The starting design was a nanobody set against a halobacterial output domain-containing protein from Natronoarchaeum.

Target sequence: MDGTHSSAARATSADESPSAGPRSYDVPDGESPSRTVVTAVADALDVDPLSLPPLYDAIDPDALDAFLDSIEGSDHRLTFSYAGVSVEFDGASRLWISRA

Starting nanobody: QVQLVQSGGGLVQAGGSLRLSCAASVRISSFYSIGWYRQAPGKQRELVADIILEGMELYADSGKGRFTISRDNAKNTVYLQMNRLKPEDTAVYYCHAAFNASGDDGAWGQGTQVTVSS

Folding the sequences together gives this model.
């Protein structure tokens, strides 16, 4: 079976697509999910990460990371709003970003 | 003592919708979490959906895309909107509030039967 690695969502260019469609990102090995949220949202919005509001205004980053670790291996999904977008984790290693 | 009073269950045909309500005797913003569990005959109680720390929403995959948790702080009420119901969703649904992350001192609602006929 050819790889069904749907990397196309990771290759989505914000410059050519002003669409509010969902985009997916992988959490790199060794990186905390909360840090990935900030870089992924900046990429999805095509802005400098330093221009985003602090993540802790929406969710405690340490609480997010601990909670994702606690539900690892379960069939649970976690969602929250940040910087005007919806963030959804399907497990701790992949997230989806869409307009709220 | 915190009380959680549930309403909105019943019998519905497959493909139908129900909205469950859970009214709290205190402000729901004071809970660590408030949400819904269900228990089918012969099964263990399982999470359906939960609101945590005022903003995180946790969902079990079994209701993905069909169930939505929401709240109305002015009415001290949390809701579970259940769409495209299946016979497998038949269970007693319980509202639950936790006062802290451990959940040991939580409060439970009385339970509401949801029955989905084919």
């Amino acid at each position: 079976m050819d790889g069904t690695h749907s990397s196309a969502a990771r290759a989505t260019s914000a410059d050519e697509s002003p669409s509010a469609g969902p985009r997916s990102y992988d959490v790199p090995d060794g990186e905390s999910p909360s840090r990935t949220v900030v870089t992924a949202v900046a990429d999805a919005l095509d802005v400098d990460p330093l221009s985003l509001p602090p993540l802790y205004d929406a969710i405690d980053p340490d609480a997010l990371d601990a909670f994702l670790d606690s539900i690892e291996g379960s069939d649970h999904r976690l969602t929250f709003s940040y910087a005007g977008v919806s963030v959804e984790f399907d497990g701790a290693s992949r997230l989806w970003i869409s307009r709220a | 003592q915190v009380q959680l009073v549930q309403s909105g269950g019943g019998l519905v045909q497959a493909g139908g919708s129900l909205r469950l309500s859970c009214a709290a005797s205190v402000r729901i913003s004071s809970f660590y979490s408030i949400g819904w569990y269900r228990q089918a005959p012969g099964k263990q109680r399982e999470l359906v959906a939960d609101i945590i720390l005022e903003g995180m929403e946790l969902y079990a995959d079994s209701g993905k895309g069909r169930f939505t948790i929401s709240r109305d702080n002015a009415k001290n009420t949390v809701y579970l909107q259940m769409n495209r119901l299946k016979p497998e969703d038949t269970a007693v649904y319980y509202c639950h509030a936790a006062f802290n992350a451990s959940g040991d001192d939580g409060a439970w609602g009385q339970g509401t039967q949801v029955t989905v006929s084919s």

The poses and binding outcomes described here were predicted by computer, and none was measured. Numbering runs sequentially along each chain, without an antibody scheme.

The nanobody's CDR2 lay along a target strand, with Glu57 and Tyr59 forming backbone hydrogen bonds to the target's Thr79 and Arg77. Its Ile52, Met56 and Leu58 covered a largely hydrophobic patch made of the target's helical Phe67, strand residue Leu78, and loop residues Ile59 and His76. In the framework, Leu47 rested on the target's His76 and Lys64 on its Arg77. Framework Asp61 formed a salt bridge with that arginine and a backbone hydrogen bond with the target's Asp75, but sat near the like charges of Asp75 and Asp90.

## Step 1: positions 53, 55 and 58

With aspartate in place of Leu53, tyrosine in place of Gly55 and valine in place of Leu58, the nanobody was predicted to bind far less avidly than the parent sequence, the best design so far. No reliable pose emerged. Leu58 had packed against the target's Phe67, His76 and Leu78, while the other two only grazed the surface. The mutations could not be judged separately.

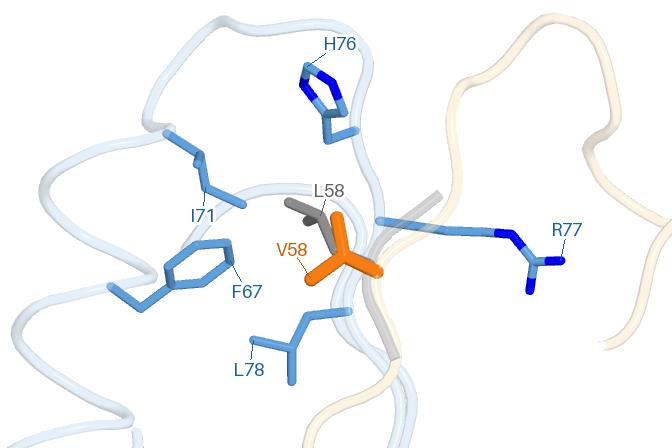
Valine in place of Leu58 near the target's Phe67, His76 and Leu78, with the old side chain gray, the new one orange and target residues blue. Only one of the repeated predictions is pictured each time, with dashes for its possible hydrogen bonds; the description keeps to bonds found in a majority of the models.

## Step 2: positions 57 and 58

Proline in place of Glu57 and tryptophan in place of Leu58 were computed to be highly unfavorable for binding. The pose became uncertain. Proline lacks an amide hydrogen and may have disrupted backbone pairing with the target's Thr79, while tryptophan may have crowded the patch.

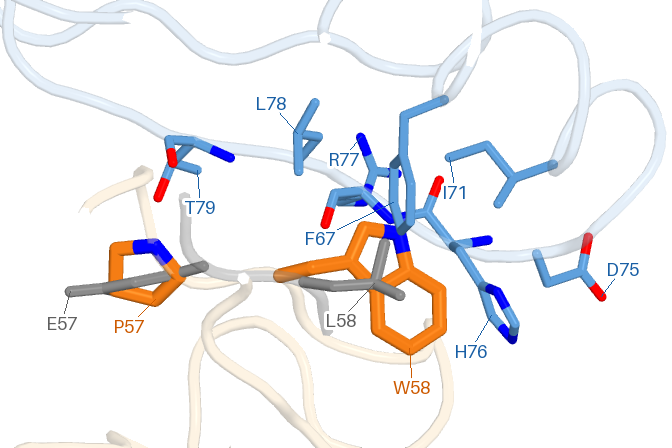
Proline at 57 and tryptophan at 58, laid onto the earlier pose, with the target's Phe67, Leu78 and Thr79.

## Step 3: positions 32 and 57

For histidine in place of Tyr32 and threonine in place of Glu57, the predicted effect on binding was strongly negative. Tyr32, in CDR1, had only brushed the target's Phe67, and threonine could in principle keep the backbone bond to Thr79. The contacts did not explain why no dependable pose remained.

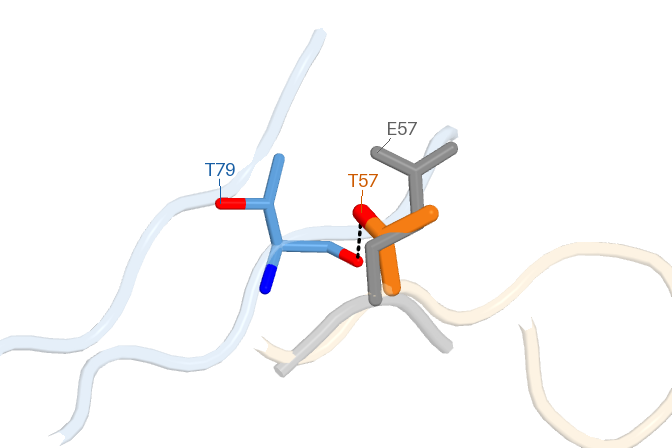
Threonine in place of Glu57 beside the target's Thr79.

## Step 4: position 52

The variant with leucine in place of Ile52 bound much worse in the model and found no clear pose. Isoleucine had packed against the target's Phe67. Leucine is equally large but branches farther from the backbone, which suggested that shape mattered here.

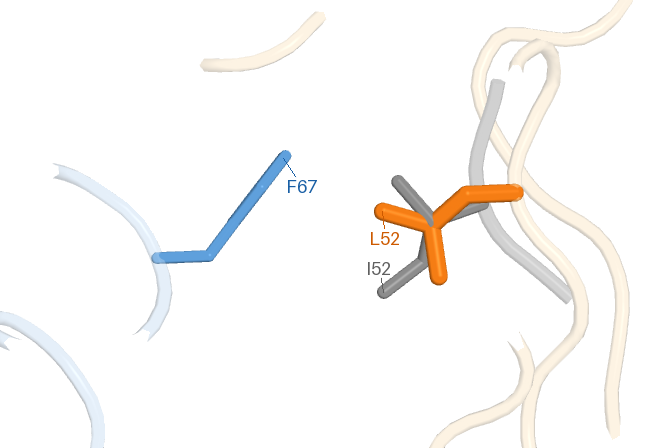
Leucine in place of Ile52 beside the target's Phe67.

## Step 5: position 58

With valine in place of Leu58 alone, the nanobody was expected to bind far less avidly than the parent sequence. It had no convincing pose. In this background, the shorter side chain probably could not make up for leucine's reach across the target's Phe67, His76 and Leu78.

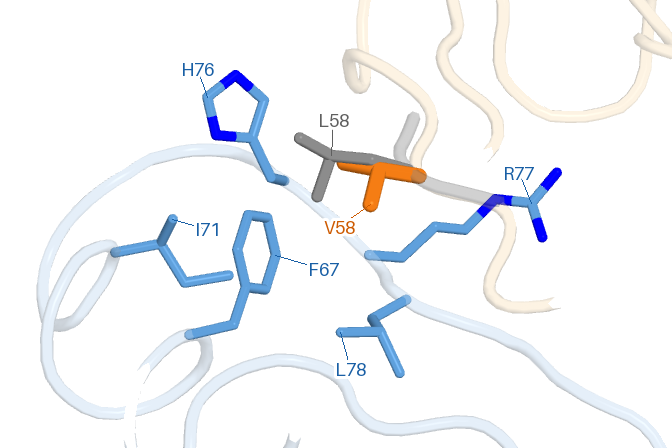
Valine in place of Leu58 with the target's Phe67, His76 and Leu78.

## Step 6: positions 52 and 58

Glycine in place of Ile52 and threonine in place of Leu58 were predicted to be very unfavorable. Both removed hydrophobic surface that had covered the target's Phe67, a plausible reason why the model could no longer place the nanobody with confidence.

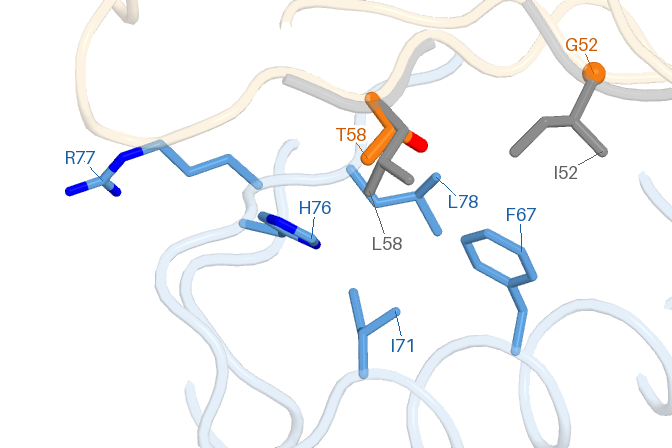
Glycine at 52 and threonine at 58, laid onto the earlier pose, near the target's Phe67 and Leu78.

## Step 7: positions 58 and 59

Tyrosine in place of Leu58 and glycine in place of Tyr59 had a large adverse effect on computed binding, leaving the pose unresolved. The ring at 58 may have fitted the patch poorly, or flexible glycine may have loosened the backbone pairing with the target's Arg77.

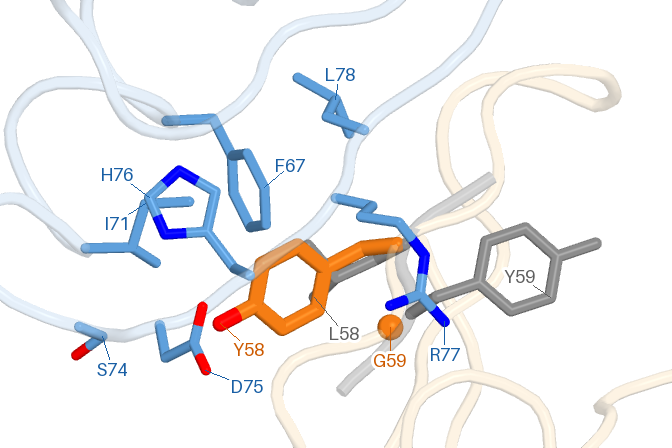
Tyrosine at 58 and glycine at 59 with the target's Phe67, His76 and Arg77.

## Step 8: position 53

The variant with isoleucine in place of Leu53 was predicted to bind better and became the parent sequence. Leucine had skimmed the target's helical Ala63, whereas isoleucine made no lasting contact. The contacts did not account for the gain.

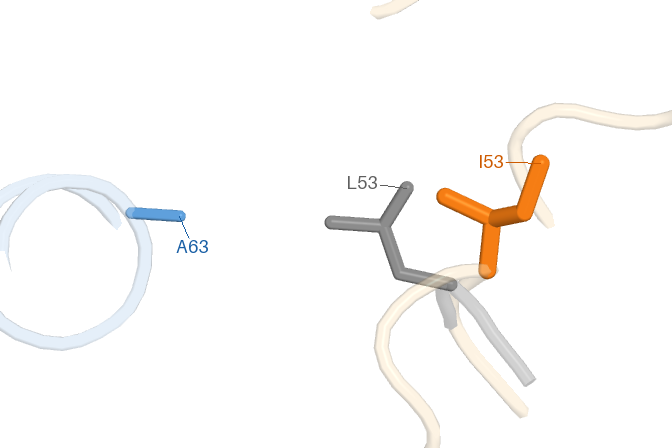
Isoleucine in place of Leu53 near the target's Ala63.

## Step 9: position 52

Leucine in place of Ile52, now alongside Ile53, was predicted to bind far less avidly than the parent sequence. Packing on the target's Phe67 again gave way to an uncertain pose, strengthening the inference that position 52 was sensitive to branching.

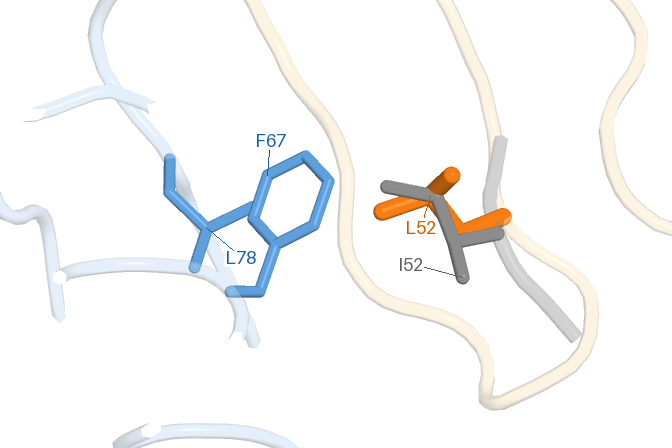
Leucine in place of Ile52 with the target's Phe67 and Leu78.

## Step 10: position 55

Lysine in place of Gly55 was favorable for modelled binding and was carried forward. Glycine had lightly touched the target's Thr79 and Phe80, and lysine also reached its helical Asp57 and Ala58. A positive charge near that aspartate may have helped, although no salt bridge appeared.

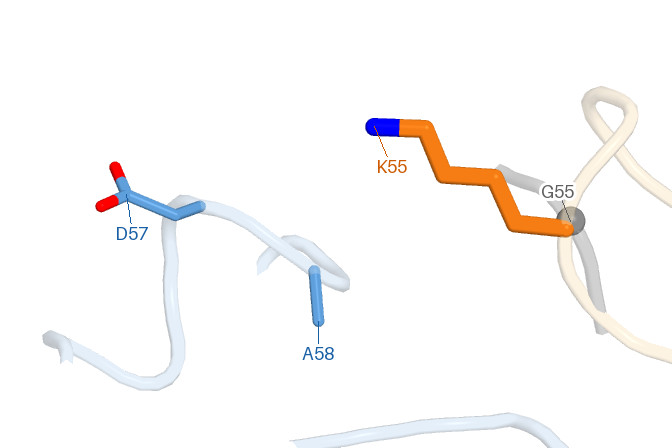
Lysine in place of Gly55 with the target's Asp57 and Ala58.

## Step 11: positions 56, 57 and 106

For isoleucine in place of Met56, leucine in place of Glu57 and aspartate in place of Gly106, the predicted effect was sharply unfavorable. No trustworthy pose remained. Flexible Met56 had spanned the target's Ile59, Phe67 and Leu78, which isoleucine might not manage. However, Glu57 lay in the paired strand, and even CDR3's Gly106, with no steady contact, could have mattered indirectly.

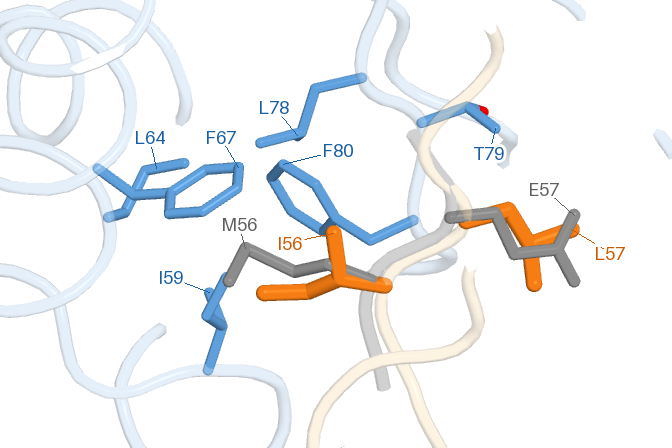
Isoleucine at 56 and leucine at 57 with the target's Ile59, Phe67, Leu78 and Thr79.

## Step 12: positions 32, 52 and 58

The variant with isoleucine in place of Tyr32, valine in place of Ile52 and tryptophan in place of Leu58 bound far worse in the prediction, without a settled pose. All the replaced residues had touched the target's Phe67. Bulky tryptophan was again a suspect, but was never tested alone.

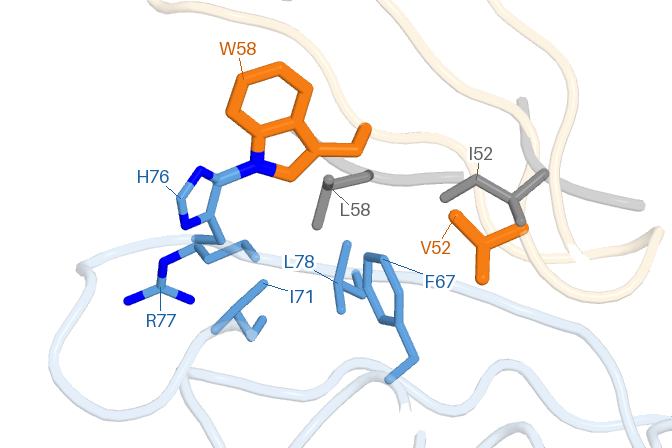
Valine at 52 and tryptophan at 58 with the target's Phe67, His76 and Leu78.

## Step 13: positions 52, 53 and 58

With valine in place of Ile52, leucine in place of Ile53 and valine in place of Leu58, the nanobody was expected to bind more avidly than the parent sequence, which it replaced. Val52 kept the packing on the target's Phe67, and Leu53 again brushed Ala63. Val58 held the target's Phe67 and His76 but lost Leu78, while the nanobody's Met56 gained the target's Leu64.

Valine at 58 had been very costly in step 5, so its effect depended on context. Val52 or Lys55, both absent then, may have made it tolerable.

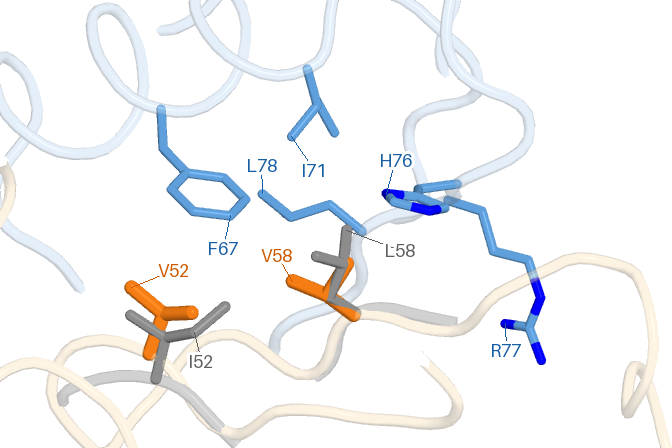
Valines at 52 and 58 with the target's Phe67, His76 and Leu78.

## Step 14: positions 32 and 58

Methionine in place of Tyr32 and aspartate in place of Val58 were computed to be deeply unfavorable, and the pose lost definition. Burying a charge against the target's Phe67 and His76 was the likelier cause, though the loss of Tyr32 may have contributed.

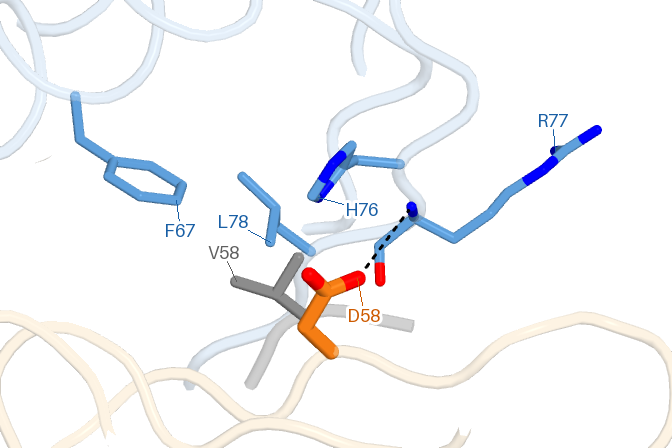
Aspartate in place of Val58 with the target's Phe67 and His76.

## Step 15: positions 32, 57 and 59

Glycine in place of Tyr32, aspartate in place of Glu57 and histidine in place of Tyr59 greatly reduced predicted binding. Position 32 lost its light touch on the target's Phe67, but the backbone bonds to Thr79 and Arg77 survived. The nanobody's Leu53 even packed against the target's Ile59 and Ala63, and Lys55 bonded to the backbone of the target's Asp57. These contacts offered little explanation for the drop.

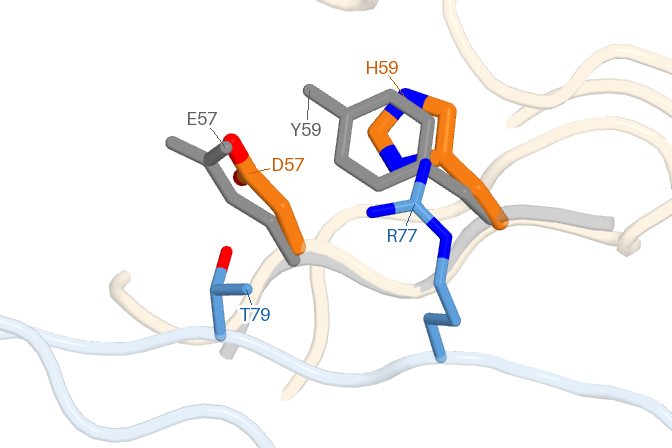
Aspartate at 57 and histidine at 59 with the target's Arg77 and Thr79.

## Step 16: position 52

The variant with threonine in place of Val52 bound much worse in the model. Threonine still packed on the target's Phe67, and the nanobody's Tyr59 gained contact with Thr79 on the target. Since threonine resembles valine in shape, the penalty probably came from putting a hydroxyl in a hydrophobic site.

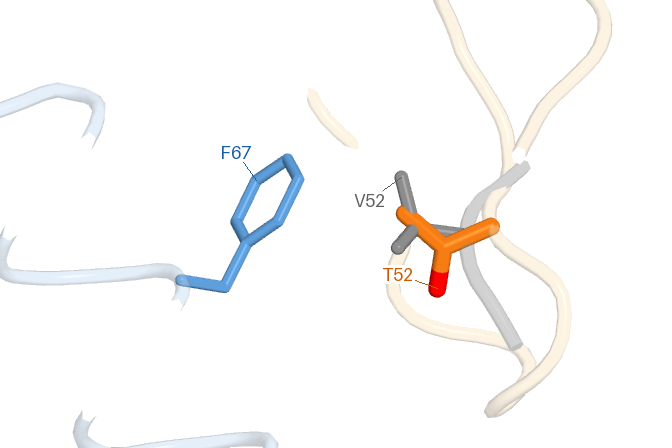
Threonine in place of Val52 beside the target's Phe67.

## Step 17: positions 58 and 59

With leucine in place of Val58 and tryptophan in place of Tyr59, the nanobody was predicted to bind more avidly than the parent sequence, and both mutations were kept. Leu58 regained the target's Leu78, and Trp59 preserved the backbone bond to Arg77.

Elsewhere, Tyr32 packed on the target's Phe67, Lys55 bonded to the backbone of its Asp57, and Met56 traded the target's Leu64 for Phe80. The nanobody's Asp61 lost its packing and backbone bond with the target's Asp75. Fuller coverage of the patch may explain the gain, but neither mutation could claim it alone.

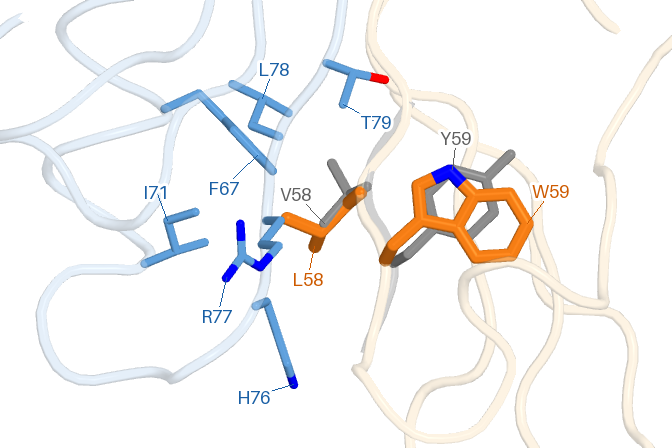
Leucine at 58 and tryptophan at 59 with the target's Phe67, Arg77 and Leu78.

## The resulting design

The step 17 variant was the best overall, with a confidently modelled interface and far better predicted binding than the start. It differed by valine in place of Ile52, lysine in place of Gly55 and tryptophan in place of Tyr59.

Final nanobody: QVQLVQSGGGLVQAGGSLRLSCAASVRISSFYSIGWYRQAPGKQRELVADIVLEKMELWADSGKGRFTISRDNAKNTVYLQMNRLKPEDTAVYYCHAAFNASGDDGAWGQGTQVTVSS

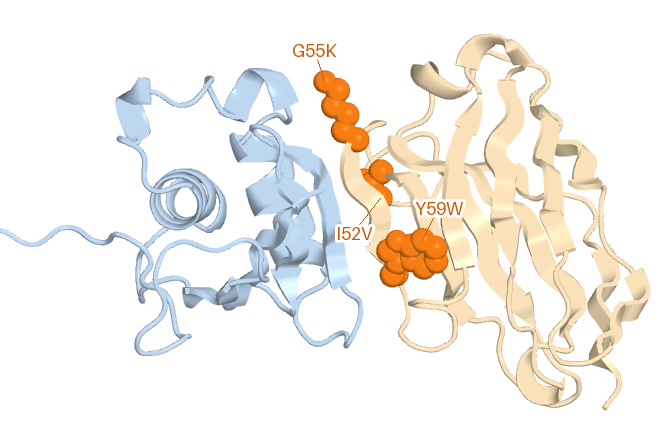
The final complex, with the target pale blue, the nanobody pale orange and side chains that differ from the start as orange spheres.

## What the target wants

The predictions favored hydrophobic cover around the target's Phe67 and Leu78. On the nanobody, that meant beta-branched, nonpolar valine or isoleucine at 52, methionine at 56, and leucine at 58, where valine served only in one background. Tyr32 added to this cover, and every variant that replaced it fared worse, though always with other mutations.

They also favored backbone pairing with the target's Thr79 and Arg77, through glutamate at 57 and tyrosine or tryptophan at 59. At the edges, Lys55 reached the target's Asp57, Leu47 covered its His76, and Asp61 and Lys64 formed salt bridges with its Arg77 and Glu88, respectively.

The clearest things to avoid were leucine and threonine at 52. Aromatic or polar residues at 58, replacements for Glu57, and glycine or histidine at 59 also accompanied large predicted losses, but only in combination with other changes.